The target is the CRISPR-associated endoribonuclease Cas2 from TACK group archaea.

Target sequence: MFSVFYLRTLVFYDLSDDKRRSRLRDHLRSYGLRRIQYSGFIGDINPHDRHLLAIEVRKFIREERESVYIVPLCNRCVRLCKIISAKPVSIVEESEVEVV

Starting nanobody, numbered sequentially along its chain: QVQLQESGGGLVQPGGSLRLSCTASESNIRVKIMGWYRQISGKERELVARIYFRRPNTDYSDSVKGRFTITRDNTKNTVYLQMNSLKRGDTAVYYCNAKGFLGDEYYDIWGQGTQVTVSS

This is the structural model for those sequences.
Amino acid sequence: MFSVFYLRTLVFYDLSDDKRRSRLRDHLRSYGLRRIQYSGFIGDINPHDRHLLAIEVRKFIREERESVYIVPLCNRCVRLCKIISAKPVSIVEESEVEVV
Amino acid sequence: QVQLQESGGGLVQPGGSLRLSCTASESNIRVKIMGWYRQISGKERELVARIYFRRPNTDYSDSVKGRFTITRDNTKNTVYLQMNSLKRGDTAVYYCNAKGFLGDEYYDIWGQGTQVTVSS
Repeated sequence: MFSVFYLRTLVFYDLSDDKRRSRLRDHLRSYGLRRIQYSGFIGDINPHDRHLLAIEVRKFIREERESVYIVPLCNRCVRLCKIISAKPVSIVEESEVEVV
Repeated sequence: QVQLQESGGGLVQPGGSLRLSCTASESNIRVKIMGWYRQISGKERELVARIYFRRPNTDYSDSVKGRFTITRDNTKNTVYLQMNSLKRGDTAVYYCNAKGFLGDEYYDIWGQGTQVTVSS
């Protein structure tokens, strides 16, 4: 019997094209991930969705230097994580302006 | 080729209601996100509402929260925007947007736009 469980997952990317970056961001949002930095997303996803996401992001990569990192964290690792910033980081609300 | 069919715009008095609909025309499409944007004359196109197909979350702009409701019909790649308590400031061209996959290709497509005019 397999149980479905969610892990806090970080996604970082380095893509050179503005349109592909925007499309990848929308795609990450469709998995319930939220933006925490210019090229970084976070959220809780289950193993099935993490597998599908890994397959799908390949389609956004076109150049050798481009990459997408999908990093699941166990609960202990989440508790040990620290955010060091000059301003309080809001990880709950999406505030970016959509360019169309 | 995927196309969006929009309907439901028109002229309405302040305080009135309209319902917009948008259908993605191709049955083999795996829609991930659909939503509505609007362009108020002299401004950039802005998000109004969107719905995520994989996780049924919704986003609304602050200016429409409590007045507008986006819903979907799971059987036909269709979304509806119920617009209640319309104000003159809601006058704009409303554009449907759909994002997803057709086979291996990611798509991000827009409707032609429908005029909503709120005037006494």

All structures here are computed rather than measured, and every change in binding reflects how a structure prediction model rates the variant's interface.

## Variant 1: Y52→D

Y52→D, in the nanobody's CDR2, scores below the starting design, our first incumbent. The tyrosine rests against target R29 and S30, while the aspartate variant cannot be placed with confidence. A negative charge might seem suited to R29, but this helical surface probably needs the broad contact of a ring.

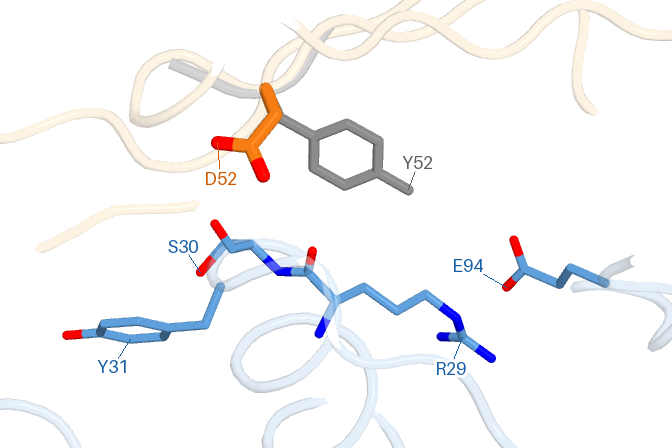
Y52→D near target R29 and S30, overlaid on the earlier design's pose, with the old side chain gray, the new one orange and target residues blue. Here and below, any dashes link polar atoms that lie close in one sampled model; the discussion ignores those that don't recur across predictions.

## Variant 2: R50→S

R50→S, also in CDR2, is predicted to diminish binding. The arginine forms a salt bridge with target E98 but lies close to the like-charged target R29. Serine would relieve that repulsion, yet it yields no reliable pose, suggesting that a long, positive side chain is useful here.

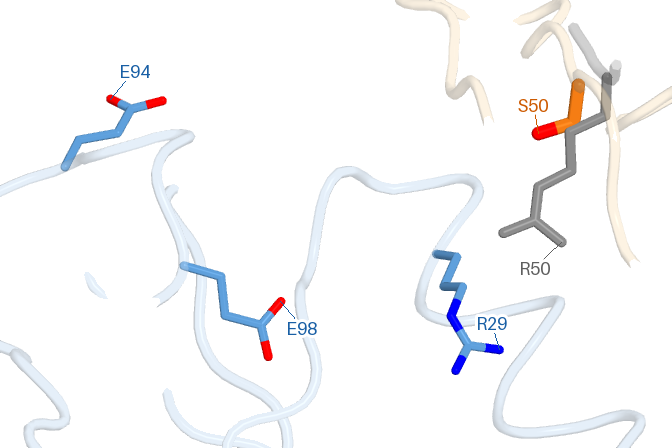
R50→S with target R29, E94 and E98.

## Variant 3: Y52→S

With Y52→S, predicted affinity falls. Serine is too small to cover target R29 and S30 as tyrosine does, and the binding mode becomes uncertain. Since a neutral replacement loses as well as an acidic one, the missing ring is the likelier cause in both cases.

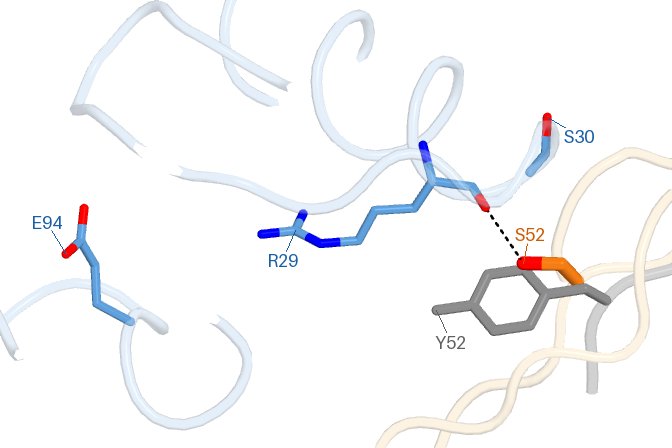
Y52→S beside target R29 and S30.

## Variant 4: K99→Q

K99→Q, in CDR3, comes out behind in the prediction. The lysine lies against target D26 and pairs with its charge. Glutamine can donate hydrogen bonds but cannot form a salt bridge, and the model finds no convincing pose. In this background, the charge pair appears to matter.

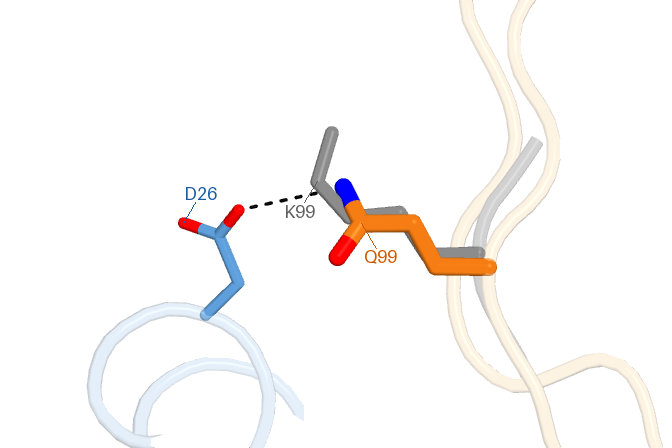
K99→Q next to target D26.

## Variant 5: R50→K

R50→K is predicted to boost binding and becomes the incumbent. Where arginine pairs with target E98 and crowds target R29, lysine bridges to target D26. Elsewhere, binder D108 gains contact and a salt bridge with target R23, and binder D104 gains a backbone hydrogen bond to target K59. Keeping the charge on a slimmer side chain may allow a better fit against the helix bearing D26.

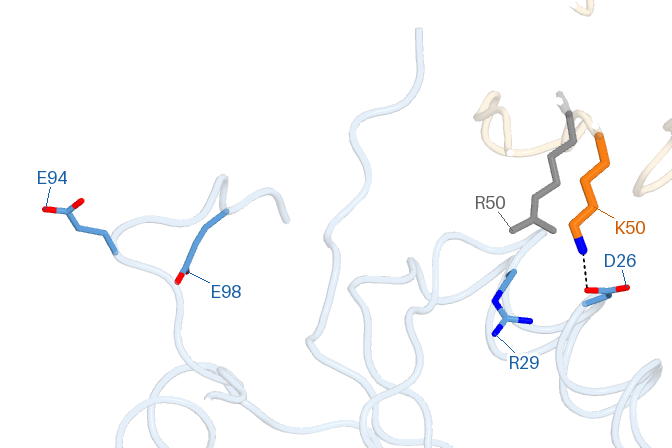
R50→K among target D26, R29, E94 and E98.

## Variant 6: R55→I

R55→I, in CDR2, scores above the incumbent and is carried forward with K50. The arginine touches target Y31, hydrogen-bonds to the backbones of target Y31 and D44, and pairs with target D49. Isoleucine gives all this up for contact with G32 in a target loop, while binder K50 now sits near the like-charged target R29. The contacts do not explain the gain.

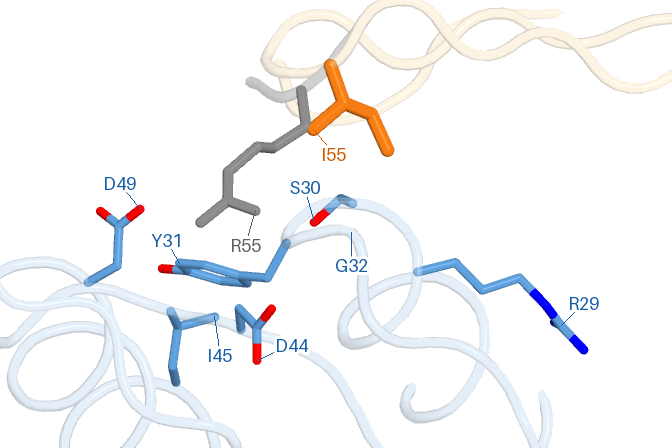
R55→I with target Y31, G32, D44 and D49.

## Variant 7: F101→W

Predicted affinity falls sharply with F101→W in CDR3. The phenylalanine nestles against target H27, E56 and K59, spanning two helical stretches. With tryptophan, no dependable pose emerges, perhaps because the double ring is too large for that space.

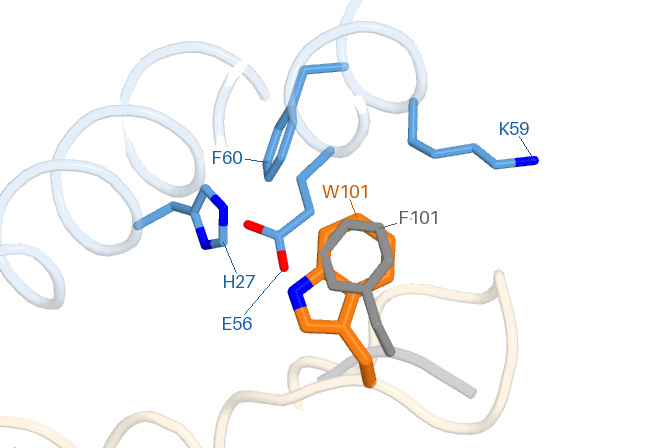
F101→W amid target H27, E56, K59 and F60.

## Variant 8: D104→G + Y106→F + D108→Y

D104→G + Y106→F + D108→Y, all in CDR3, scores far below the incumbent. Beforehand, binder D104 only grazes target I55 and K59, Y106 leans on target R23 and F60, and D108 pairs with R23. The swaps remove two negative charges and a hydroxyl, leaving the pose unresolved. Losing the R23 salt bridge may contribute, but the three effects cannot be separated.

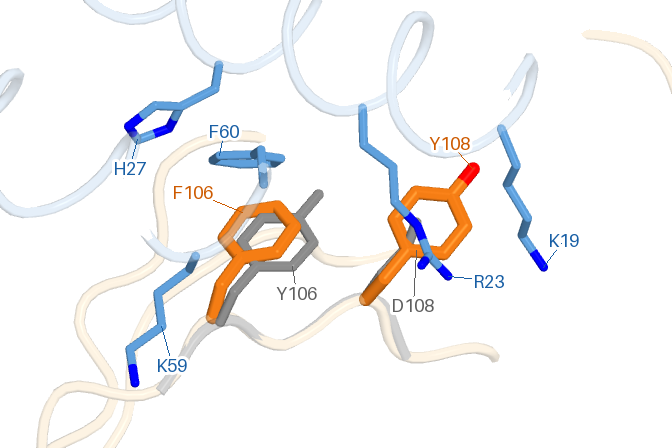
Y106→F + D108→Y, overlaid on the earlier design's pose, near target R23, K59 and F60.

## Variant 9: R30→M + K32→L + F101→K

R30→M + K32→L + F101→K is computed to be strongly unfavorable. Binder R30 and K32, in CDR1, both form salt bridges with target E56, and K32 also touches target H27 and hydrogen-bonds to target Y31. Methionine and leucine offer neither polar interaction, while lysine at 101 replaces a ring with a charge near target K59. No trustworthy pose results, and any of these swaps could be responsible.

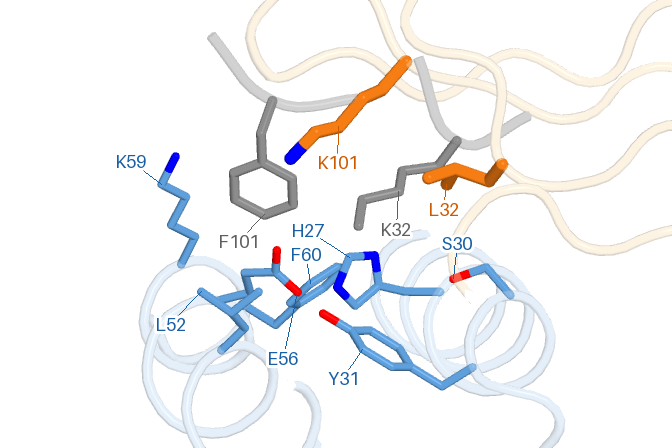
K32→L + F101→K with target H27, Y31, E56 and K59.

## Variant 10: I33→A

I33→A, in CDR1, comes out far behind in the prediction. The isoleucine sits against target D26 and S30, one helical turn apart, and the alanine variant has no well-defined placement. A methyl group probably leaves a gap there: even polar target residues can need nonpolar bulk against them.

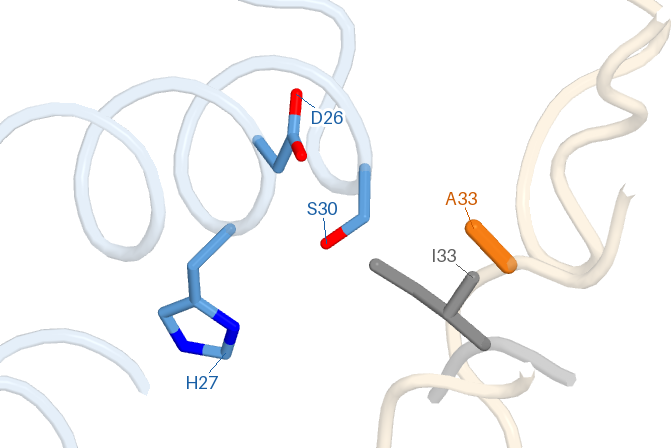
I33→A facing target D26, H27 and S30.

## Variant 11: K32→Y + I55→F + D108→E

For K32→Y + I55→F + D108→E, predicted affinity drops steeply. Tyrosine removes a charge that pairs with target E56, phenylalanine adds bulk beside target G32, and glutamate lengthens the partner of target R23. The model cannot settle on a pose, so the loss cannot be traced to one swap.

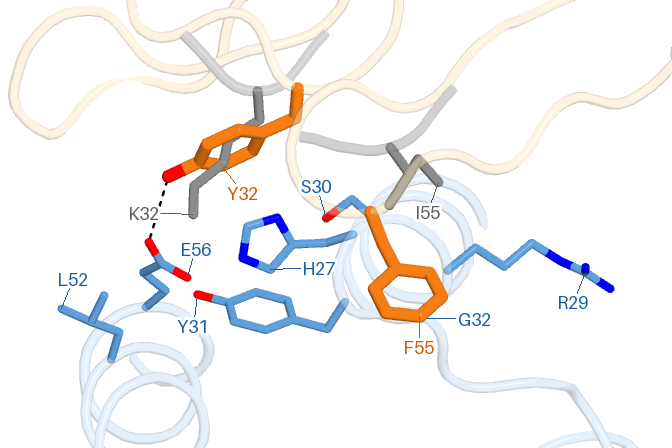
K32→Y + I55→F with target H27, Y31, G32 and E56.

## Variant 12: I33→T + Y52→F + D104→E

I33→T + Y52→F + D104→E scores well below the incumbent. Threonine brings a smaller, polar group to target D26 and S30, phenylalanine keeps the ring that meets target R29 and S30, and glutamate extends a residue that scarcely reaches the target. The docking is again uncertain. Given the alanine result, position 33 is a plausible cause, though it is not isolated here.

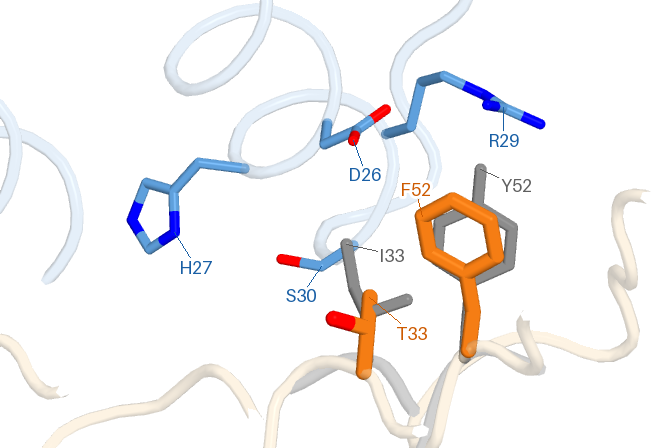
I33→T + Y52→F beside target D26, R29 and S30.

## Variant 13: K32→Y + K50→R + K99→Q

K32→Y + K50→R + K99→Q is computed to be unfavorable. Binder Y32 keeps contact with target H27 and trades the E56 salt bridge for packing and a hydrogen bond, while the bond to target Y31 disappears. Binder Q99 hydrogen-bonds to target D26 in place of a salt bridge. Binder R50, like lysine, pairs with D26 near target R29, and binder R54 gains contact with target S30. Two charge pairs are lost and an earlier gain is reversed, but their shares in the outcome are unknown.

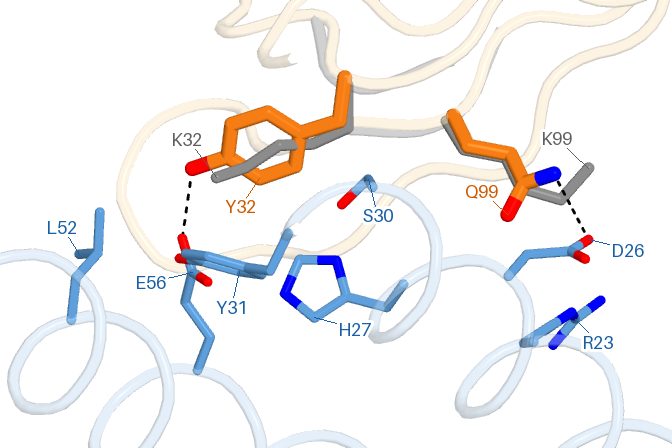
K32→Y + K99→Q with target D26, H27, Y31 and E56.

## Variant 14: D108→Y

D108→Y is predicted to diminish binding. Tyrosine still touches target R23 but cannot keep the aspartate's salt bridge. Binder K50 no longer lies close to target R29, yet that relief does not compensate. Charge pairing at 108 seems to be worth more than contact alone.

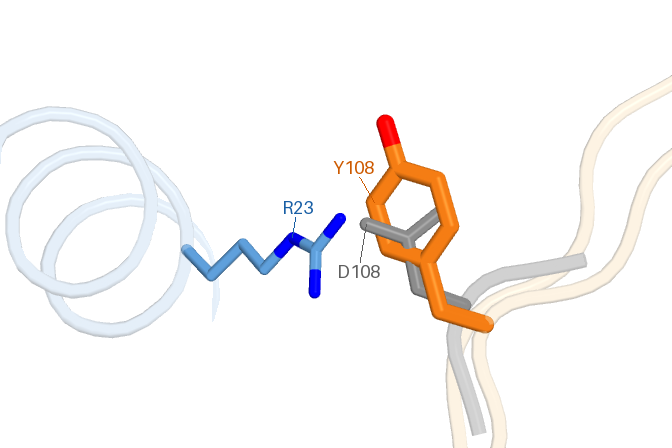
D108→Y against target R23.

## Variant 15: I33→A + F101→I + D104→L

I33→A + F101→I + D104→L comes out far behind in the prediction, with no credible pose. It trims the side chain facing target D26 and S30, removes the ring beside target H27, E56 and K59, and makes the marginal position 104 nonpolar. I33→A causes a large loss by itself, so we learn little about the other two swaps.

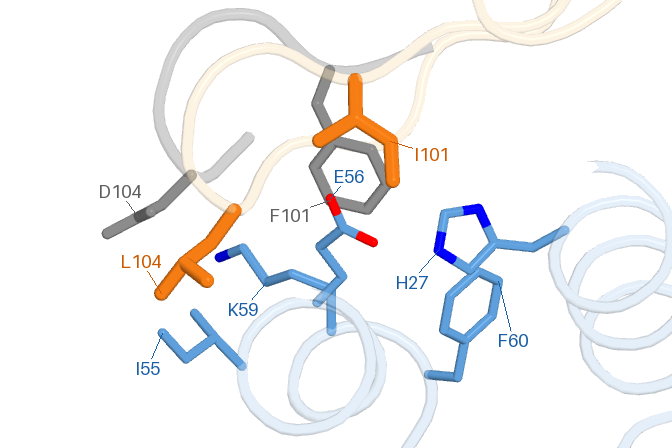
F101→I + D104→L near target H27, I55, E56 and K59.

## Variant 16: F101→Y

F101→Y is computed to be highly unfavorable. Only a hydroxyl is added to the ring that meets target H27, E56 and K59, yet the complex can no longer be modelled confidently. Together with the tryptophan result, this suggests a snug site that tolerates little extra size or polarity.

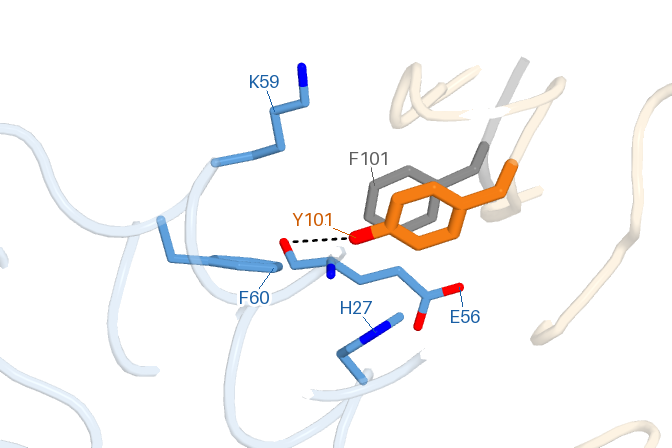
F101→Y with target H27, E56, K59 and F60.

## Variant 17: K32→Y + Y52→F + K99→Q

With K32→Y + Y52→F + K99→Q, predicted affinity rises, and the variant becomes the incumbent. Binder Y32 lies against target H27, S30, Y31 and E56, hydrogen-bonding to E56 where lysine formed a salt bridge. Binder F52 retains target R29 and S30 and adds D26. Binder Q99 exchanges the D26 salt bridge for a hydrogen bond and reaches target R23.

The surroundings shift too. Binder Y37, in the framework, hydrogen-bonds to target R23, binder D59 pairs with target R29, and binder I55 moves from target G32 to S30. Binder I33 loses target S30, and binder Y106 loses target R23.

Broader packing may outweigh the lost charge pairs, but no single swap can be credited. K99→Q loses alone, and variant 13 also carries Y32 and Q99 but differs at both 50 and 52. The value of these swaps appears to depend on their neighbors.

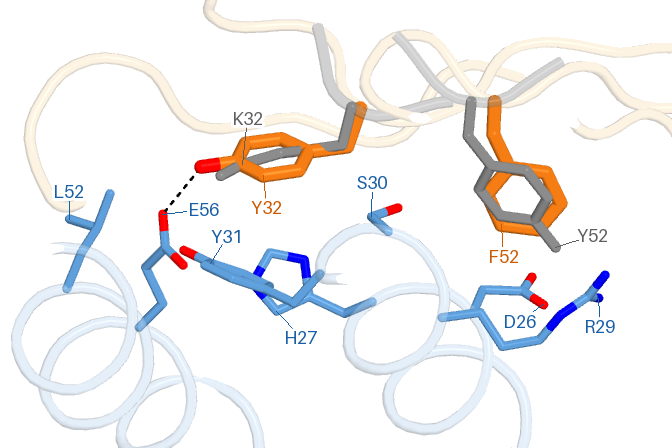
K32→Y + Y52→F with target D26, H27, R29, S30, Y31 and E56.

## What the predictions favor

The best design carries K32→Y + R50→K + Y52→F + R55→I + K99→Q. It scores far above the start, although confidence in its predicted interface is only moderate.

Final sequence: QVQLQESGGGLVQPGGSLRLSCTASESNIRVYIMGWYRQISGKERELVAKIFFRIPNTDYSDSVKGRFTITRDNTKNTVYLQMNSLKRGDTAVYYCNAQGFLGDEYYDIWGQGTQVTVSS

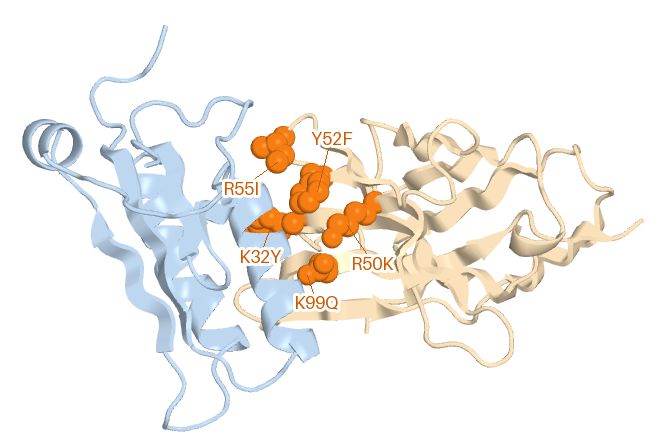
The final complex, with the target pale blue, the binder pale orange and the side chains that differ from the start as orange spheres.

The predictions favor a binder that covers the target helix from R23 to Y31 and reaches across to E56, K59 and F60. The best-supported packing choices are phenylalanine at binder 101, against target H27, E56 and K59; isoleucine at 33, against target D26; and an aromatic ring at 52, over target R29 and S30. At binder 55, isoleucine is preferred to arginine.

Among charged residues, the predictions favor lysine at binder 50 for target D26 and aspartate at 108 for target R23. The final model also pairs binder R30, R54, D59 and E105 with target E56, D49, R29 and K59, respectively, though none is tested alone. Binder Y32 and Q99 are favored only as a set with F52, in the K50 and I55 background.

The changes to avoid, on these predictions, are shrinking binder positions 33 or 52, replacing F101 even with another aromatic residue, and removing the charge at 50 or 108.